Reshaping a minibinder against a peptidase M15A domain protein

The binder covered a surface near the N-terminus of its target, a peptidase M15A C-terminal domain-containing protein. There a largely nonpolar loop lay beside short helical stretches that mixed hydrophobic and charged side chains. Every structure and binding outcome described here was computed, and none was measured.

Target sequence: MAVLPLRHFSPLEFRCKCGCGAGMEKMDADLLQMLDEARDLAGIPFPLSSAYRCPKHNKAVGGVPTSAHTRGYAVDIRCVDSHSRFVMLQALLEAGFRRIELAPTWIHVDNDPDKPRDVAFYQHGGKY

Starting binder sequence: MDKRYFKKLIRMYENVAKEFESVAERMLKDMSGKTLKEGLKRLEELSVQMLVPVNNMKKVIEAQ

Predicted starting complex, target first:
Amino acid sequence: MAVLPLRHFSPLEFRCKCGCGAGMEKMDADLLQMLDEARDLAGIPFPLSSAYRCPKHNKAVGGVPTSAHTRGYAVDIRCVDSHSRFVMLQALLEAGFRRIELAPTWIHVDNDPDKPRDVAFYQHGGKY
Amino acid sequence: MDKRYFKKLIRMYENVAKEFESVAERMLKDMSGKTLKEGLKRLEELSVQMLVPVNNMKKVIEAQ
Repeated sequence: MAVLPLRHFSPLEFRCKCGCGAGMEKMDADLLQMLDEARDLAGIPFPLSSAYRCPKHNKAVGGVPTSAHTRGYAVDIRCVDSHSRFVMLQALLEAGFRRIELAPTWIHVDNDPDKPRDVAFYQHGGKY
Repeated sequence: MDKRYFKKLIRMYENVAKEFESVAERMLKDMSGKTLKEGLKRLEELSVQMLVPVNNMKKVIEAQ
């Protein structure tokens, strides 16, 4: 079922951190639907530490040129404690995410169609 | 073309449009400063959210 308008997120939360003004309008519709569903299932806040990244900002923060963030397929959700991590992970999987990266202070999810599905990985090097 | 996905995008468009109408109706019915200010904020948010299904529909069509 389509989930718009989003129940748990405002458009500002998806804006590129560089201030270019691009954001939610660049995001994949299925990603947004799954994210809103996951937030609803989890019942706890999903603070976004990263969402849309324009190519310039992506390069400036060390992102790879093929980053799902530059194509609107990814978000990073701030997550610092083990309980929230479990609750968020369970909800994200239930909502349909099949690409998940665990980092010490965030969870990355994406539905990038150009990348392998059914994977979960650790942040390599601990500095994502 | 993925018709199931495209129908989903159309439904998203319809849901946002329905809320546009609801907000506009409330503002017209109650012209108080509080209601107009809150309504305008919501209209601005909906305007951005409306671009999601539209931009994604464009992507689907361009991929044909």

Two binder helices met this surface. On the first, Y5 and K8 faced the target's acidic D28 and D30, while M12, V16 and E19 lay along target L4 and P5. The second ran from target P5 and P11 across M24 to A29 and L32, with binder Q49, N55 and N56 hydrogen bonding to the target's backbone. Each candidate was made from the best design so far, called the working design, and compared with it.

Q49F/N56K, applied to the starting binder, yielded a far looser predicted binder. On the second helix, Q49 had rested against target P5 and M24 and hydrogen bonded to the backbone of L6, while N56 had bonded to the backbone of target M27. The candidate could not be placed reliably on the target. Phenylalanine cannot replace an amide's hydrogen bond, and lysine is longer than asparagine and charged, so either substitution could have been responsible.

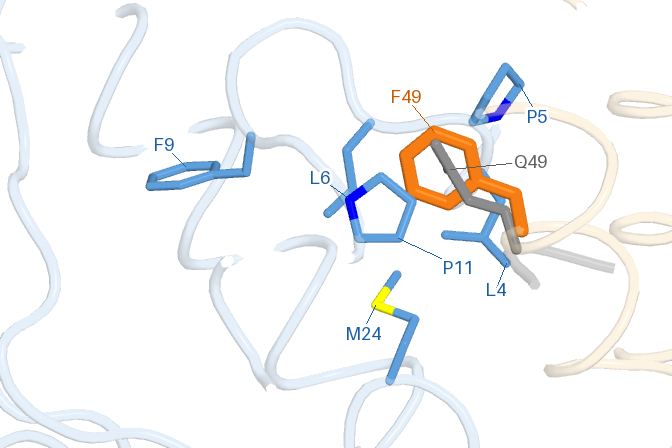
Q49F is shown near target P5, L6 and M24, with the old side chain in gray, the new one in orange and target residues in blue. Each close-up shows one of several predicted models, with close polar atoms joined by dashes; the description keeps to bonds found in a majority of the models.

M12F/E19K gave a binder expected to grip the target far less firmly than the working design. On the first helix, M12 had touched target L4, A29 and Q33, and E19 had leaned on target P5. No dependable arrangement emerged for the candidate, so the effect of a rigid ring could not be separated from that of a reversed charge.

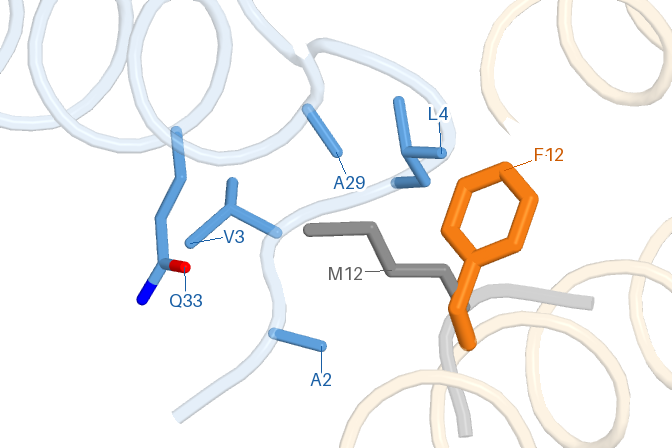
M12F is overlaid on the earlier design's pose, beside target L4, A29 and Q33.

With L51Y/N56D, predicted binding deteriorated sharply. Binder L51 had lain against target E25, and the new contacts were uncertain. Aspartate has nearly the shape of asparagine but cannot donate a hydrogen bond, so it may have lost the link to the target's M27 backbone while adding negative charge near D28. The bulkier tyrosine may also have contributed.

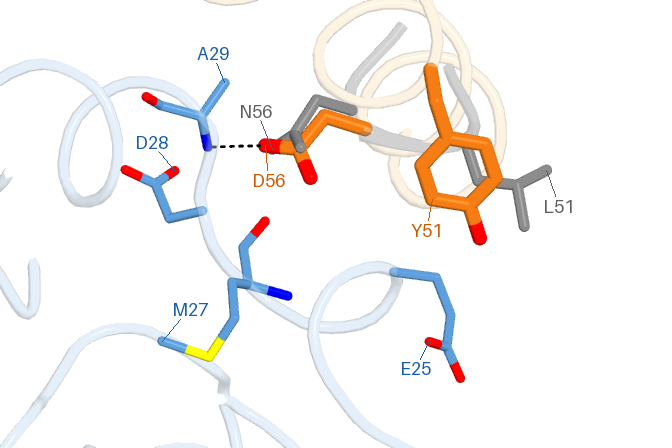
L51Y and N56D appear with target E25, M27 and D28.

The R42Q/L46R variant showed greatly reduced binding in the prediction. Both positions sat on the second helix near target P5, which R42 had only grazed and L46 had packed against. Putting a charged group against the nonpolar proline ring was a plausible cost, although the modelled complex was too uncertain to confirm it.

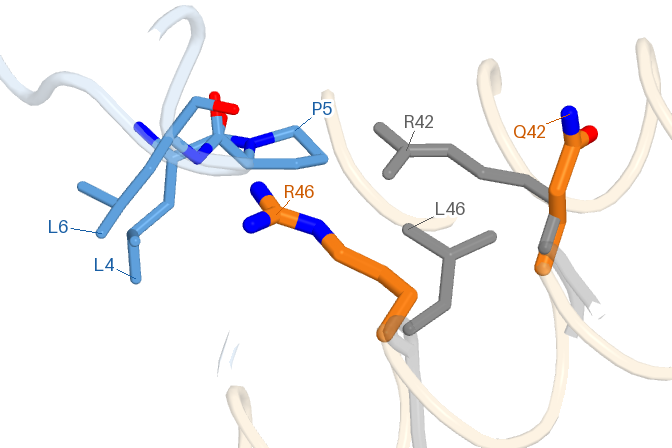
R42Q and L46R are superimposed on the earlier design's pose, near target L4, P5 and L6.

Q49H/L51Y made a looser predicted binder, again without a trustworthy placement. Histidine can form hydrogen bonds, but its ring may not have followed glutamine's flexible path between target P5 and M24 to the L6 backbone. The share owed to the tyrosine, which replaced the leucine facing target E25, remained unknown.

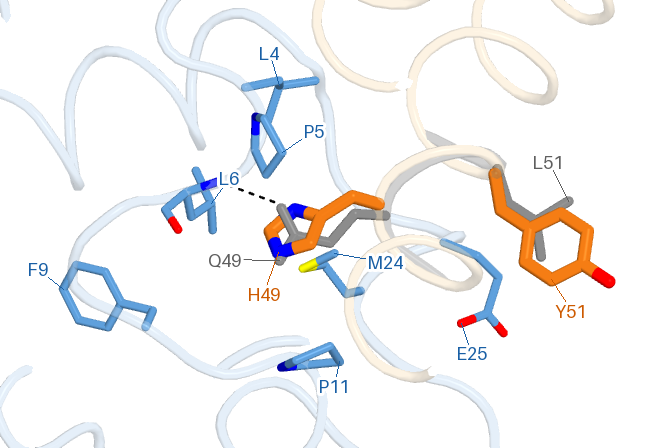
Q49H and L51Y are drawn with target P5, L6, M24 and E25.

E19Q/N56H produced a binder computed to hold the target far less firmly. It removed the charge from the binder residue beside target P5 and put a ring in place of the amide that had bonded to target M27. Its contacts could not be established. Every candidate that altered N56 had so far fared badly, though always with a second substitution present, and the starting binder remained the working design.

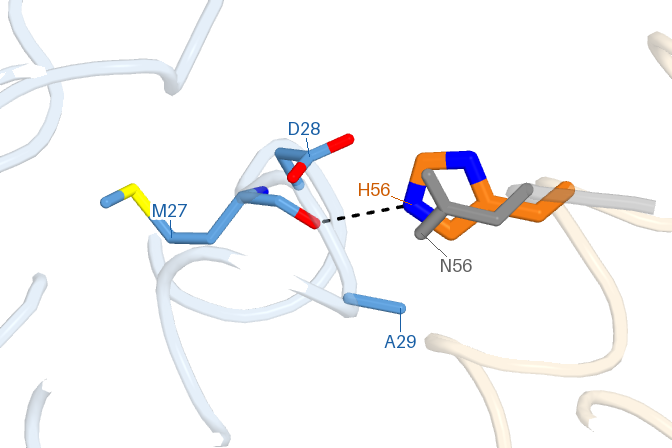
N56H is shown beside target M27, D28 and A29.

With E45D/Q49M, predicted binding improved greatly, and this candidate became the working design. On the second helix, the shorter D45 kept the contact with target P11. M49 gave up glutamine's hydrogen bond and instead packed against target L6 as well as P5 and M24. A flexible, nonpolar chain plausibly suited this hydrophobic patch better than an amide or the rings tried earlier, although neither substitution was tested alone. The first helix changed partners too. Binder K8 and M12 reached target V3, and N15 bonded to its backbone, while M12 left target L4, A29 and Q33.

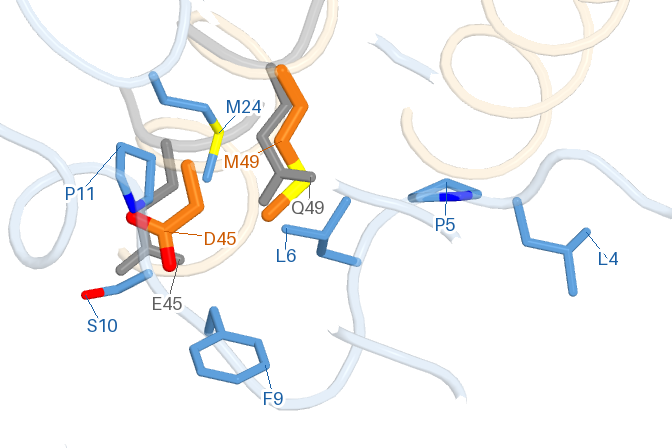
E45D and Q49M appear among target P5, L6, P11 and M24.

The M12F/V16S variant showed improved predicted binding and was carried forward. Where M12 had touched target V3, F12 lay against L4 and P5, and the small S16 only brushed the proline that V16 had rested on. Binder N56 and K59 gained hydrogen bonds to the backbone of target A29 and R71, respectively, while Y5 lost its hold on target D28 and D30, and E19 left P5. M12F had earlier been part of a much poorer candidate. Serine may have made room for the ring here, but the absence of E19K or the altered second helix could also explain the difference.

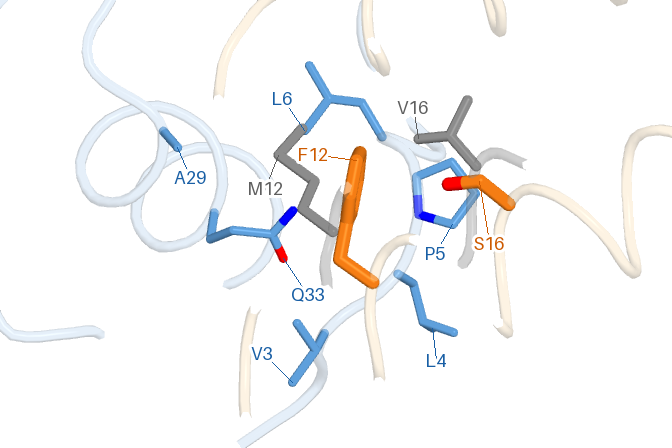
M12F and V16S are shown along target V3, L4 and P5.

L46A, applied to this working design, yielded a far looser predicted binder whose position on the target was unresolved. As a lone substitution, it tied the loss to position 46. Leucine had covered part of target P5, and alanine's methyl group was probably too short to do so. Together with the earlier arginine candidate, this suggested a need for both reach and nonpolar character.

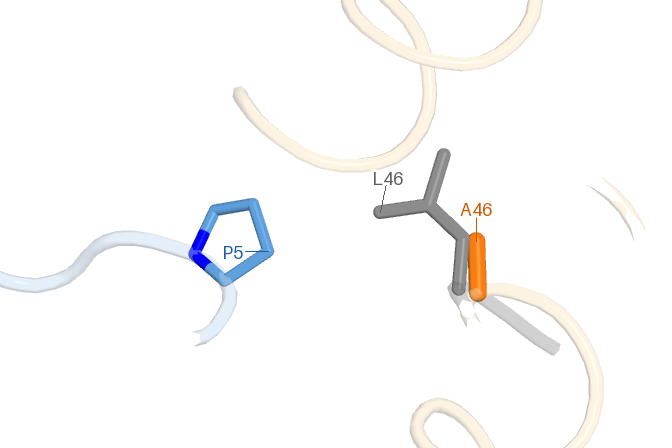
L46A is laid onto the earlier design's pose, next to target P5.

V52N gave a binder expected to grip the target much less firmly. On the second helix, V52 had nestled among target M24, A29 and L32. The candidate had no reliable docked arrangement, but the likely penalty was a familiar one: an amide buried among nonpolar side chains gives up its hydrogen bonds to water and gets little in return.

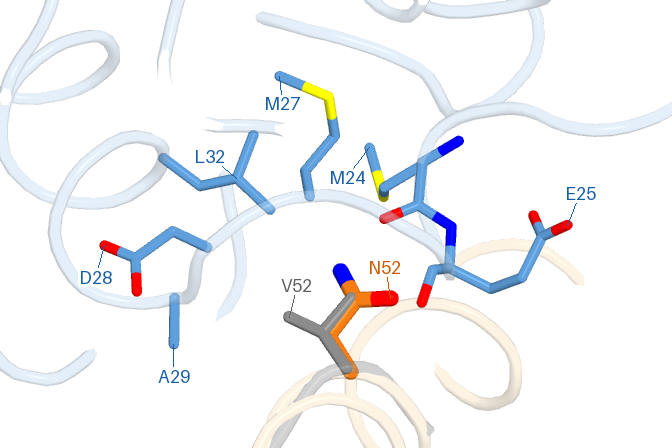
V52N is overlaid on the earlier design's pose, with target M24, A29 and L32.

With Y5R, predicted binding improved, and the substitution joined the working design. Y5, near the start of the first helix, had no longer made any consistent contact, whereas R5 formed salt bridges with target D28 and D30. Arginine's length and broad, positively charged tip appeared well matched to these neighbouring carboxylates. Packing also increased elsewhere, with binder F12 meeting target A29, E19 meeting P5 and L51 meeting E25.

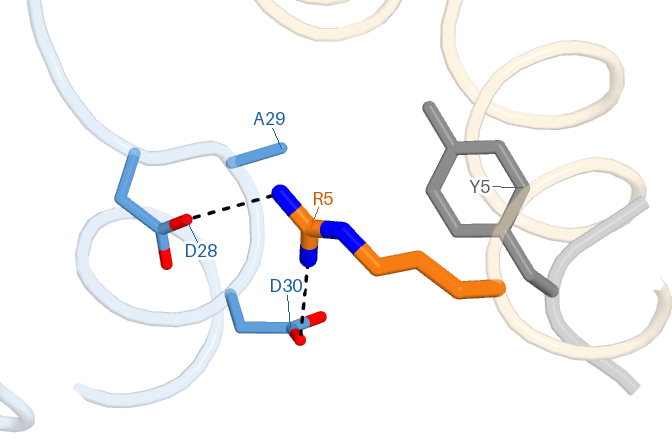
Y5R is drawn with target D28, A29 and D30.

The F12S/N15D variant showed reduced binding in the model. F12 had spread over target V3, L4, P5 and A29, while S12 packed only against L4 and hydrogen bonded to the backbone of V3 and L4. Binder N15 had bonded to the V3 backbone and touched V3 and L4, but D15 merely skimmed the loop. Elsewhere, binder K8 gained a hydrogen bond to target Q33, and binder R42 lost one to the L6 backbone. The new polar contacts apparently did not repay what the pair removed.

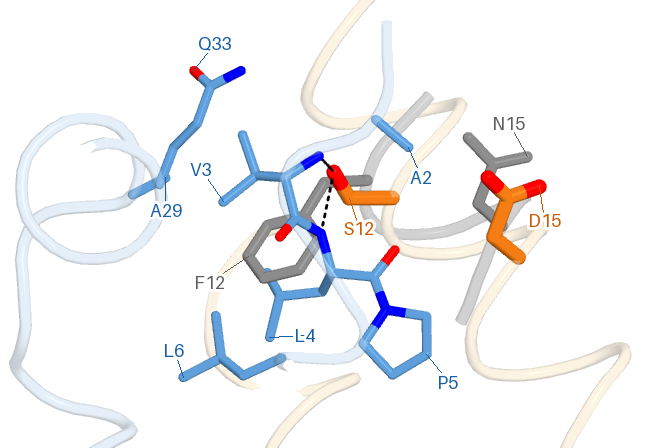
F12S and N15D appear beside target V3, L4, P5 and A29.

L9I/D45L resulted in a far looser predicted binder. Position 9 on the first helix made only glancing contact before and after. L45 kept the contact with target P11 and added L6 and M24, but binder R5 lost its salt bridge to target D28, F12 left A29 and E19 left P5. Extra packing on one helix may have come at the expense of the other helix's fit.

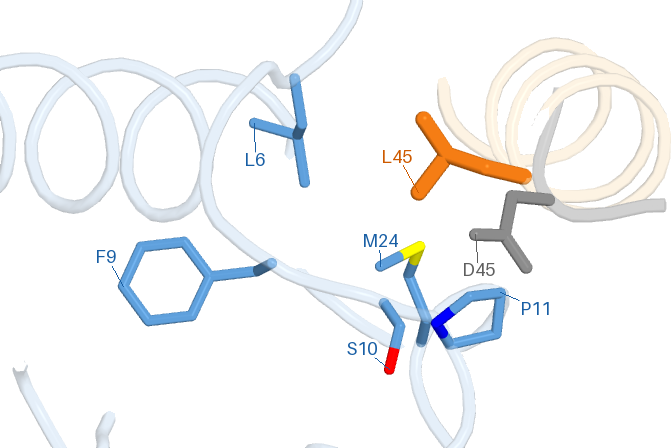
D45L is shown with target L6, P11 and M24.

N55L gave a binder predicted to grip about as firmly as the working design, and it was not adopted. On the second helix, N55 had hydrogen bonded to the backbone of target E25, and L55 packed against the same residue instead. Either the interactions were of similar worth or this position contributed little.

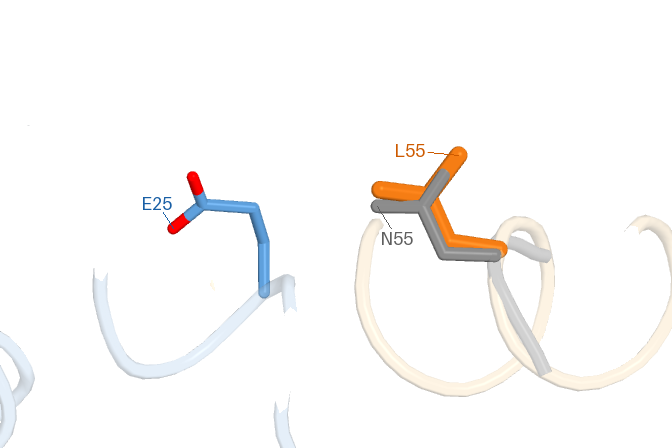
N55L is drawn next to target E25.

With V48R/N56M, computed binding deteriorated greatly. On the second helix, V48 had touched target P11 and M24, whereas R48 retained only P11. M56 still lay against target D28 and A29 but lacked asparagine's hydrogen bonds to the M27 and A29 backbone. The pair put charge at a nonpolar site and removed polarity from a hydrogen bonding one, and either mismatch could have mattered.

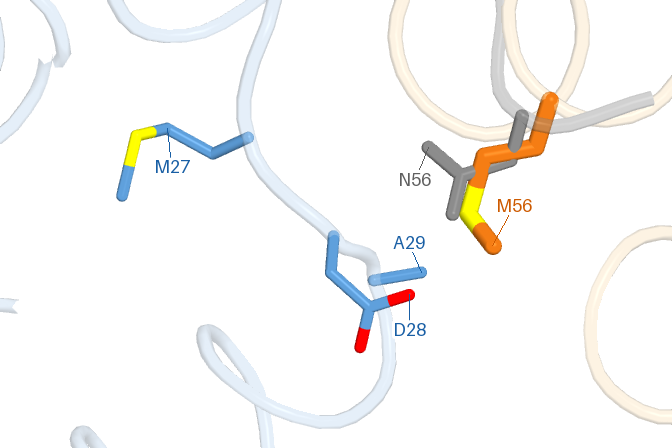
N56M appears with target M27, D28 and A29.

The N56Y variant showed greatly reduced predicted binding, this time with position 56 changed alone. Tyrosine made no lasting contact with the target, so both the backbone hydrogen bonds and the packing of asparagine disappeared. Binder M49 also lost target M24, and F12 shifted from target A29 to Q33. The ring was probably too large for a site that suited a compact amide, in keeping with the other replacements of N56.

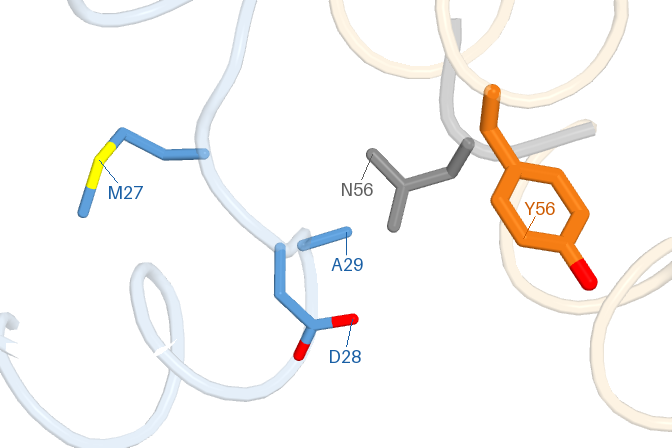
N56Y is shown near target M27, D28 and A29.

R11I yielded a binder roughly equivalent to the working design in predicted affinity, so R11 stayed. Both side chains rested on target V3 from the first helix, suggesting that this contact needed only a stretch of hydrocarbon. Binder R42 also came close to the like-charged R7 of the target, without an evident net cost.

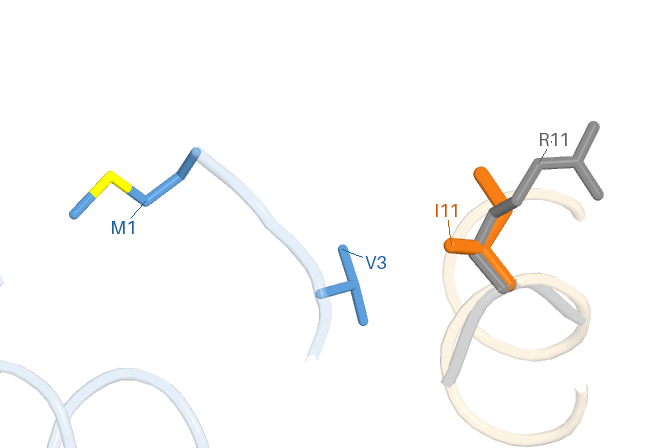
R11I is drawn beside target M1 and V3.

F12N/L51Y produced a binder expected to hold the target less firmly. N12 kept only the contact with target V3, giving up L4, P5 and A29, while Y51 lay against target E25 as leucine had. Binder R11 and N15 also lost packing against target V3 and L4, respectively. The contacts pointed to thinner coverage of the loop, although a cost from tyrosine could not be excluded.

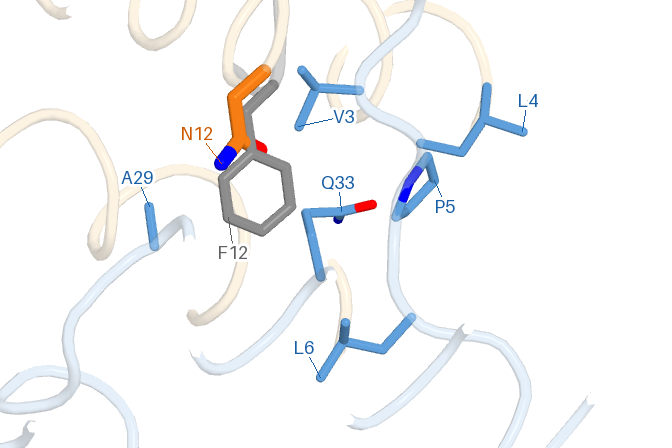
F12N appears with target V3, L4, P5 and A29.

The best design overall carried Y5R/M12F/V16S/E45D/Q49M. It was predicted to bind far better than the starting binder, and its interface was modelled with confidence.

Final binder sequence: MDKRRFKKLIRFYENSAKEFESVAERMLKDMSGKTLKEGLKRLEDLSVMMLVPVNNMKKVIEAQ

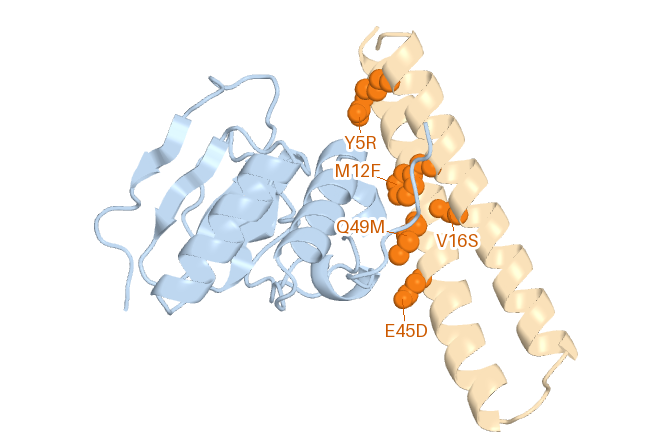
The whole final complex is shown with the target in pale blue, the binder in pale orange and the side chains that differ from the start as orange spheres.

For this target, the predictions favored a nonpolar centre. Binder L46 against target P5 and V52 among target M24, A29 and L32 had the clearest support, since shortening the former or making the latter polar was very costly by itself. A flexible methionine at position 49, against target P5, L6 and M24, and a phenylalanine at position 12, over the loop from V3 to P5, were also favored, though they arrived together with D45 and S16, respectively.

Around that centre, the predictions favored arginine at position 5 to pair with target D28 and D30, and asparagine at position 56 to bond with the backbone of target M27 and A29. Binder positions 11 and 55 tolerated the nonpolar replacements tried. The predictions argued against replacing N56 and, on the less certain evidence of paired substitutions, against rings at position 49, small polar residues at position 12, leucine at position 45 and arginine at position 46 or 48.